Mutating a nanobody against a TonB C-terminal domain

The nanobody covers a mixed surface on a TonB C-terminal domain-containing protein from Halorhodospira: helical stretches, neighboring strands and their loops, with hydrophobic side chains set among charged ones.

Target: MDQEREAQRQQQLDDERQRLQQERQQAEEQQRLEGLQNRYMRAIADSVESSWSRPRGTPEGLEAVIRVSFTRDGTVRRVEVVDGSGDSGFDRSVEQAVHRASPVPFPDSDEAALQQRMSTITFRFAPDRS

Starting nanobody: EVQLVESGGGLVQPGGSLRLSCVGSGRTFMIIAYGWYRQAPGQEPEFLARIITERNINYADSVKGRFTISRDLAKSTVYLQMDYLKPEDTAVYYCNAQLGITDSEAWGQGTQVTVSS

Predicted starting complex, target first:
């Protein structure tokens, strides 16, 4: 009767509270993983830039888009110039910088899903515009 | 996280021009390509243009010669110059960014373009 309806209402409120708490926890974990991914992407880009040597006679303002694959420990497995600068010396120098940066900062086994997601990345290398 | 905000839409007469802007914010160093799409009511989304670098720009046949994509990397901004607009160009226009992770994309909320006399 009245007490039974109040108990059902209370159970529905408890169920709703639990659902909202689960949604909050999922959102917090997603934000954490996105933050961690961004930190590694930045660290990898910085490592490549630090390893890069400007070729003599190369115009300023060149850029290239590079795809890189890694082993699970961050060792560079493959480098591909997806969109080159128009200057082969520049493009080769960027490929060499990627290899010199190996192994890069990389997620370890505690973040296996992120390791898998980052096994191949693509980034723009534009040393005069960063 | 990358956030994209379009602007520059509005009402324009046939034959007119509009310039759309899309400003990226957040972790914009992760953006490797920008694109523009549109969707009219009851229609499937349509690819319009993509820019990776100044040397790699692609257009859909339906807009080639009338639309021009460009970018300003310092401002994290991409543009779509739309000329000789037709009533068929009426749609919501969306900015898109490809990120440096496979299958990762960011989308704007869209801006309405209406071409009507």
């Amino acid at each position: 009767m009245d007490q039974e309806r109040e108990a059902q209402r209370q159970q529905q409120l408890d169920d709703e509270r639990q659902r909202l708490q689960q949604e909050r926890q999922q959102a917090e974990e997603q934000q954490r993983l996105e933050g961690l991914q961004n930190r590694y992407m930045r660290a990898i880009a910085d490592s490549v830039e630090s390893s890069w040597s400007r070729p003599r006679g190369t115009p300023e303002g060149l850029e290239a888009v590079i795809r890189v694959s890694f082993t699970r420990d961050g060792t560079v497995r493959r480098v591909e110039v997806v969109d080159g600068s128009g200057d082969s010396g520049f493009d080769r120098s960027v490929e060499q910088a990627v290899h010199r940066a190996s192994p890069v900062p990389f997620p370890d086994s505690d973040e296996a899903a992120l390791q898998q997601r980052m096994s191949t990345i693509t980034f723009r290398f534009a040393p005069d515009r960063s | 996280e990358v956030q994209l905000v379009e602007s520059g839409g509005g009402l324009v007469q046939p034959g007119g021009s509009l310039r759309l802007s899309c400003v990226g914010s957040g972790r914009t160093f992760m953006i490797i390509a920008y694109g523009w799409y549109r969707q009219a009511p009851g229609q499937e989304p349509e690819f319009l243009a993509r820019i990776i670098t100044e040397r790699n720009i692609n257009y859909a046949d339906s807009v080639k010669g009338r639309f021009t994509i460009s970018r300003d990397l310092a401002k994290s901004t991409v543009y779509l110059q739309m000329d000789y607009l037709k009533p068929e160009d009426t749609a919501v226009y969306y900015c898109n960014a490809q990120l440096g992770i496979t299958d990762s994309e960011a989308w704007g909320q869209g801006t309405q373009v209406t071409v009507s006399s």

Residues are numbered sequentially along each chain, not by an antibody scheme. All structures and binding changes here are computed, and none has been checked by experiment. Mutations are always in the nanobody, and each variant is built on and compared with the current lead, initially the starting sequence.

E54A, in CDR2, is predicted to bind more tightly. The old glutamate only grazes target Glu63, whereas Ala54 makes a backbone hydrogen bond to it, and binder Asn56 gains a hydrogen bond to target Asp83. Removing a negative charge beside an acidic patch probably relieves repulsion. This variant becomes the current lead.

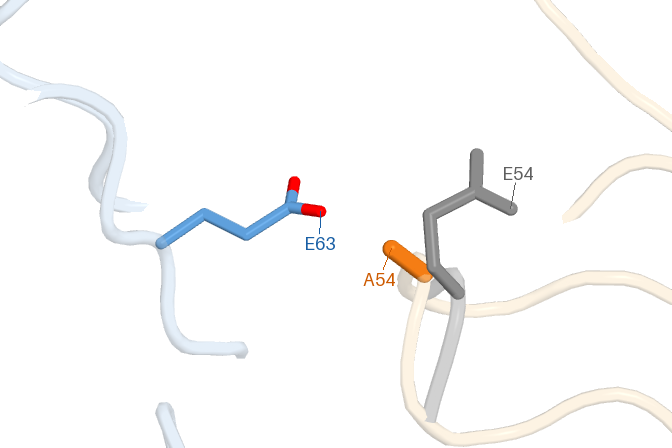
E54A beside target Glu63, with the old side chain gray, the new one orange and target residues blue. These views use one predicted model apiece and draw its polar contacts as dashes; only those that persist from model to model count as bonds in the text.

With T53V+R55K, also in CDR2, predicted binding is far weaker. In the lead, Thr53 rests against target Glu63 and Asp83 and hydrogen-bonds to Asp83, while Arg55 lies on target Gly86. Valine lacks threonine's hydroxyl, a plausible cause, but the variant cannot be placed reliably on the target and the two effects cannot be separated.

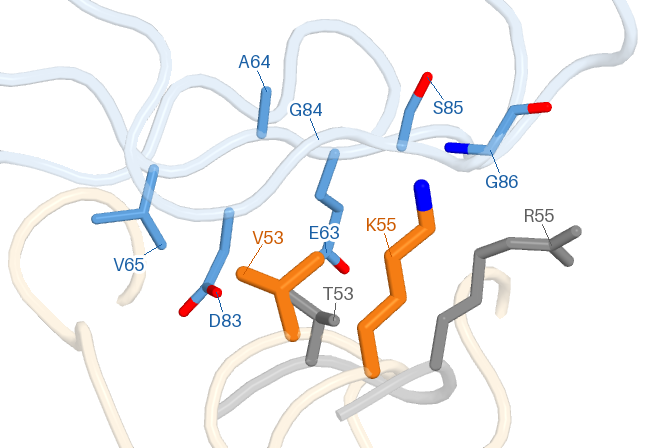
T53V+R55K with target Glu63, Val65 and Asp83 through Gly86.

I101V+T102G, in CDR3, is predicted to bind much more tightly. Ile101 contacts target Gln37, Met41 and Ile121; the smaller valine contacts Gln37, Arg117 and Met118. Thr102 has no lasting contact, and glycine just brushes target Arg117. Binder Ile52 and Thr53 also gain contacts. Glycine's flexibility may let the loop settle, though neither mutation is tested alone. Both are carried forward.

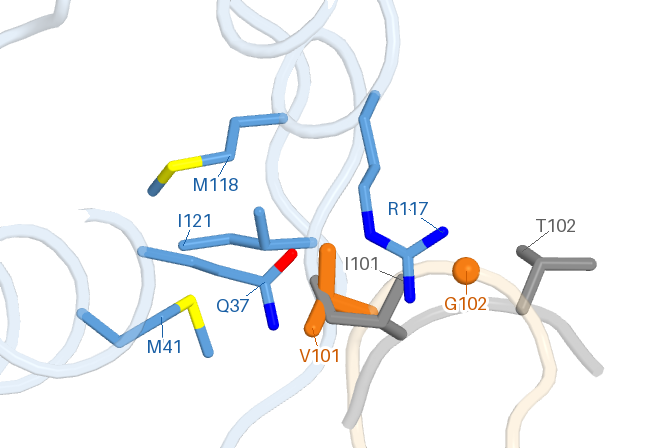
I101V+T102G with target Gln37, Met41, Arg117, Met118 and Ile121.

R55F weakens predicted binding. Phenylalanine lies against target Ser85 and Gly86 just as arginine does, so the contacts do not explain the loss. A positive charge may suit the vicinity of target Asp83 better than a neutral ring. Arg55 stays.

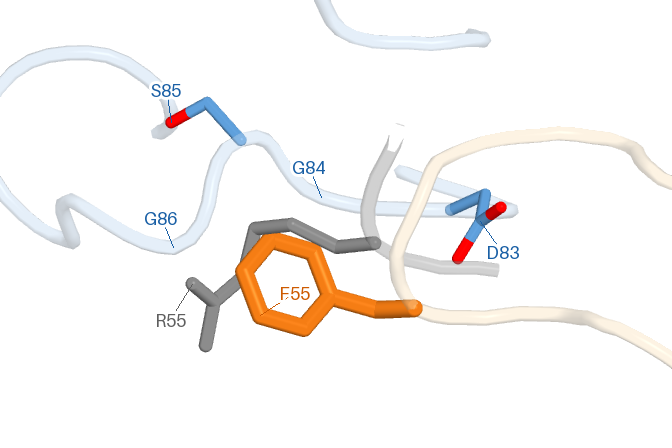
R55F beside target Asp83 through Gly86.

I31Y+T53V is predicted to bind far more weakly and is set aside. In CDR1, Ile31 hardly reaches target Arg124, while Tyr31 makes a backbone hydrogen bond to it. Val53 still touches target Glu63 and Asp83 but loses both hydrogen bonds to Asp83, and backbone bonds from binder Ile32 and Ala54 also disappear. Two poor variants now share T53V, casting suspicion on the missing hydroxyl.

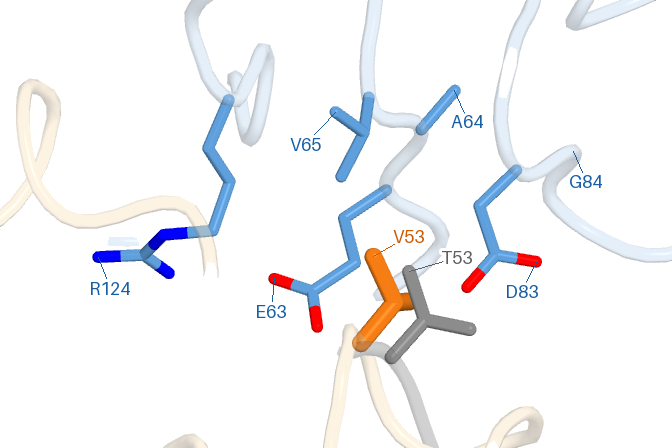
T53V with target Glu63, Val65, Asp83 and Arg124.

For I32V+V101I, predicted binding is about the same, so the lead stands. Val32 in CDR1 keeps isoleucine's contacts with target Thr122, Phe123 and Arg124, and Ile101 touches the same residues as valine. Similar branched side chains seem interchangeable here, which suggests that T102G mattered more than I101V earlier.

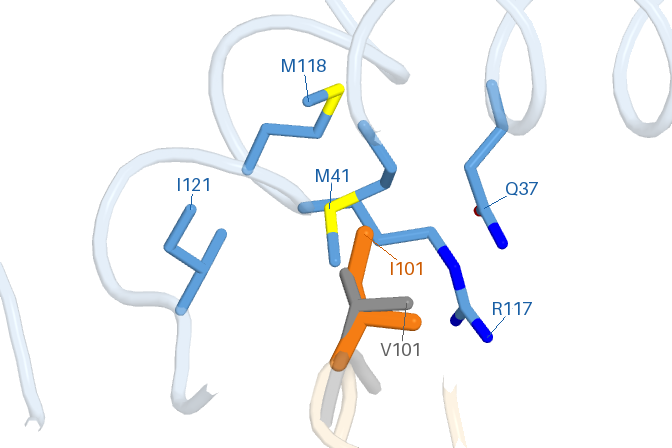
V101I with target Gln37, Met41, Arg117, Met118 and Ile121.

F29Y+R55I brings a large drop in predicted binding and is discarded. Phe29, in CDR1, lies along a target helix at Asn38, Met41 and Arg42. Tyrosine hydrogen-bonds to the Arg42 backbone and reaches Ala45, but gives up Asn38 and Met41. Ile55 merely skims the target loop that arginine covers. Lost packing at either site, or the lost charge, could be responsible.

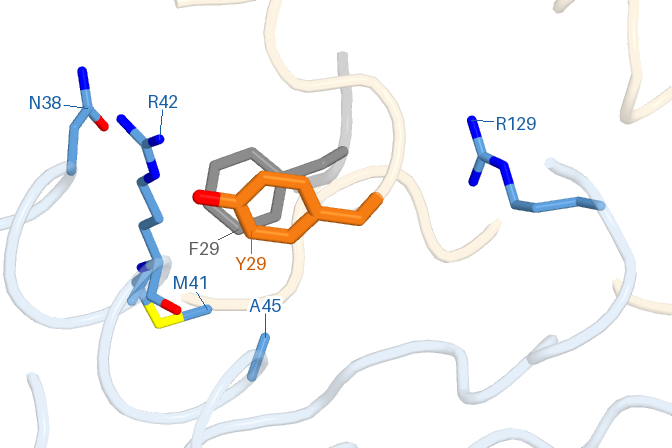
F29Y with target Asn38, Met41, Arg42 and Ala45.

A54V+V101I leaves predicted binding essentially unchanged and is not adopted. Val54 retains the backbone hydrogen bond to target Glu63, and Ile101 again matches valine's contacts. This fits the idea that position 54 benefits from losing its acid, rather than from alanine specifically.

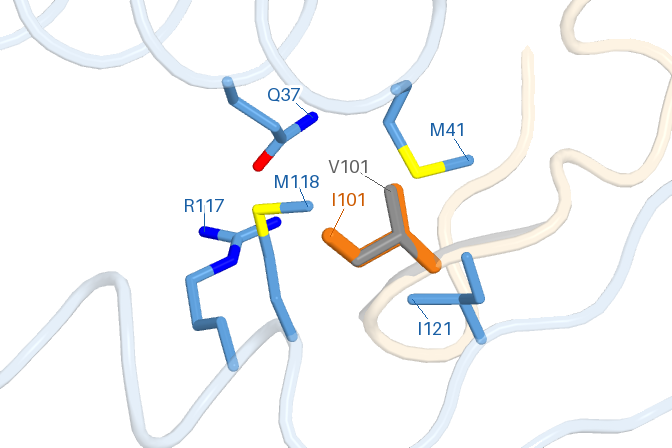
V101I among target Gln37, Met41, Arg117, Met118 and Ile121.

T53R+S104Q is predicted to bind much more weakly and is not kept. It yields no trustworthy docked structure, so its new contacts are unknown. Ser104, in CDR3, only grazes target Arg117 in the lead, whereas Thr53 is fitted against Glu63 and Asp83. Arginine complements their charge but may be too long for the space, although glutamine could share the blame.

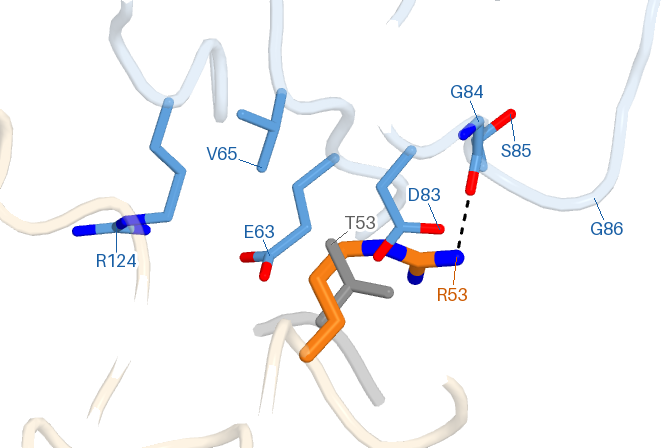
T53R with target Glu63, Val65, Asp83 and Arg124.

I31Y+Y34W, both in CDR1, is predicted to bind more tightly. Tyr31 again turns a marginal contact with target Arg124 into a backbone hydrogen bond. Binder Phe29 gains a backbone-to-backbone bond with Arg124 and reaches target Ala45, although contacts with target Asn38 fade. Neither tyrosine nor tryptophan at 34 steadily touches the target. This becomes the current lead, and it points further to T53V as the problem in I31Y+T53V.

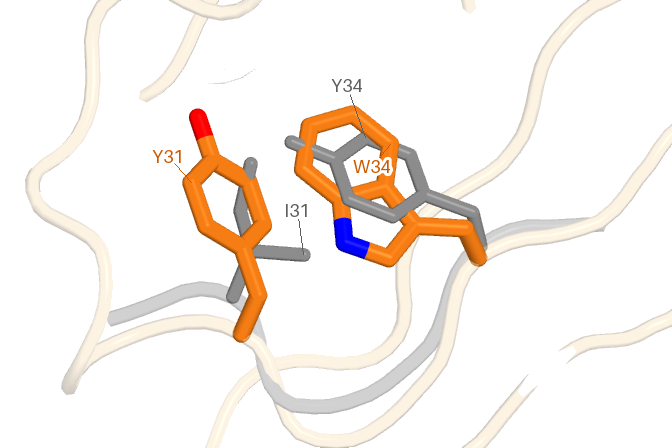
I31Y+Y34W, with no target residue close enough to be drawn.

M30K+I52W makes predicted binding far weaker, and the lead is retained. Met30, in CDR1, scarcely meets target Asn38, but Ile52, in CDR2, sits against target Asp83 and makes a backbone hydrogen bond to Arg124. The variant's placement is uncertain. Tryptophan may crowd the site, or lysine may be repelled by nearby target arginines.

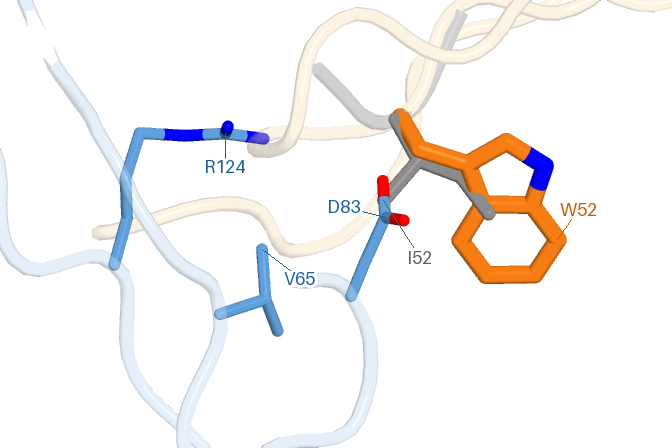
I52W, laid onto the lead's pose, with target Val65, Asp83 and Arg124.

The reversion Y31I is predicted to bind more weakly, so Tyr31 stays. This single change shows that tyrosine contributes, at least alongside Trp34. Both residues make the backbone bond to target Arg124 here, leaving the difference unexplained by contacts; the ring may help shape CDR1.

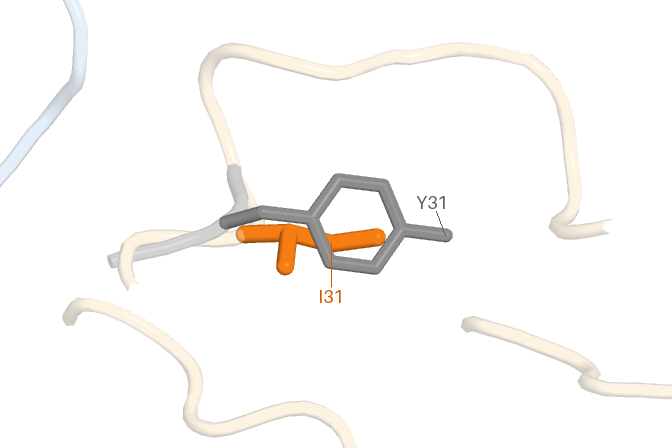
Y31I, with no target residue near enough to be drawn.

Y31I+I32V also lowers predicted binding and is passed over. Positions 29, 31 and 32 all lose their backbone bonds to target Arg124, and Val32 misses target Val65, which isoleucine reaches. Since Y31I is unfavorable alone, valine's share is unclear.

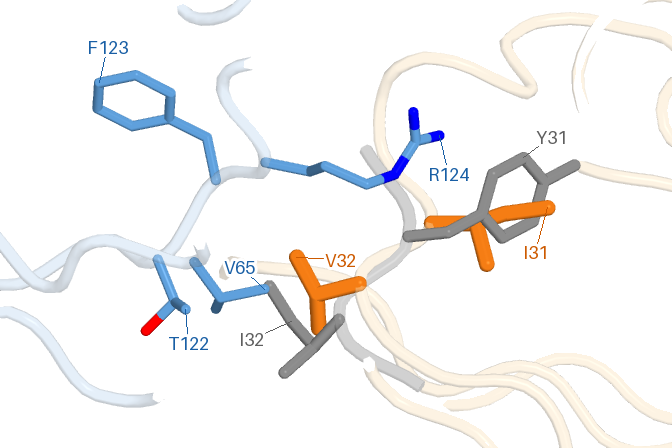
Y31I+I32V with target Val65, Thr122, Phe123 and Arg124.

F29L+I32L is predicted to bind far more weakly and is dropped. The backbone bonds to target Arg124 survive, but Leu29 loses target Met41 and Arg42, keeping Ala45, and Leu32 loses target Phe123. Hydrophobicity alone seems insufficient: the ring at 29, the branching at 32, or both probably fit this surface better.

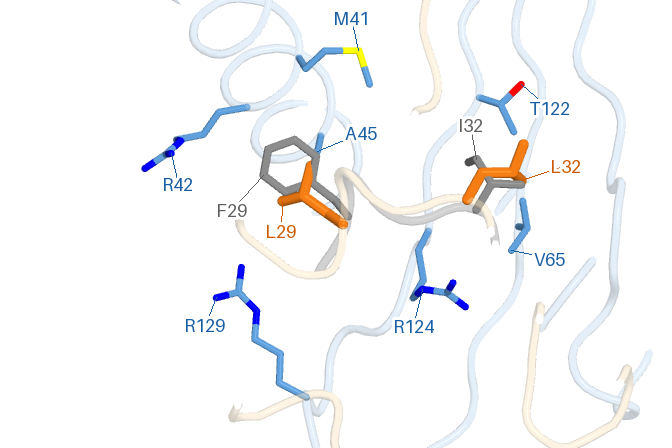
F29L+I32L with target Met41, Arg42, Ala45, Val65, Thr122 and Arg124.

S104T makes no real difference to predicted binding and is not taken up. Serine and threonine both just brush target Arg117, so the extra methyl apparently has little to act on.

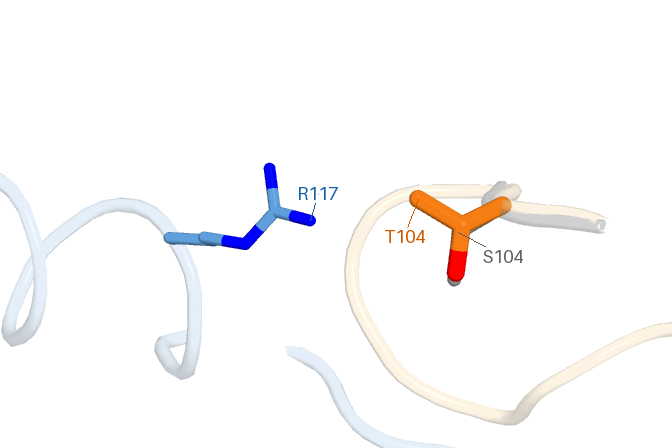
S104T beside target Arg117.

The best design overall carries I31Y+Y34W+E54A+I101V+T102G. It has a confidently modelled interface and is predicted to bind far more tightly than the starting nanobody.

Final nanobody: EVQLVESGGGLVQPGGSLRLSCVGSGRTFMYIAWGWYRQAPGQEPEFLARIITARNINYADSVKGRFTISRDLAKSTVYLQMDYLKPEDTAVYYCNAQLGVGDSEAWGQGTQVTVSS

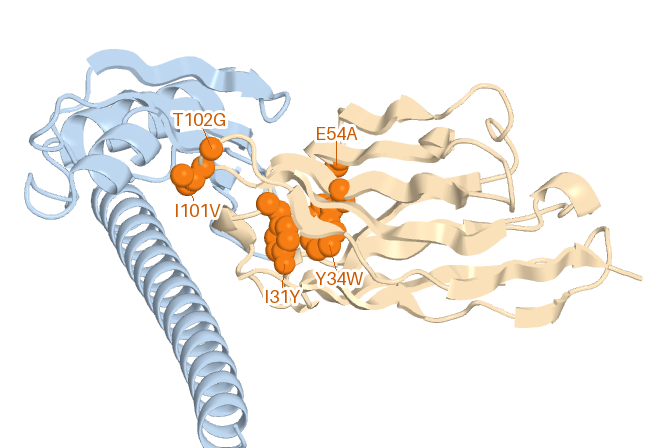
The final complex, with the target pale blue, the binder pale orange and side chains that differ from the start as orange spheres.

The predictions favor a binder that grips the target's strand through backbone hydrogen bonds, from CDR1 to Arg124 and from Gly100 to Thr122, with shaped hydrophobic residues alongside. These are Phe29 against target Met41, Arg42 and Ala45, isoleucine or valine at 32 over target Thr122 and Phe123, and valine or isoleucine at 101 near target Gln37 and Arg117. Tyrosine is preferred to isoleucine at 31, while Trp34 and Gly102 are kept without separate evidence for either.

At the target's acidic Glu63 and Asp83, the predictions favor Ile52, a small hydrogen-bonding Thr53, a small neutral residue at 54 and Arg55, with binder Asn56 bonding to Asp83 and framework Arg71 forming a salt bridge to Glu63. They argue against glutamate at 54 and phenylalanine at 55. More tentatively, because these changes came in pairs, they discourage replacing Thr53 or Phe29, enlarging Ile52, or placing leucine at 32.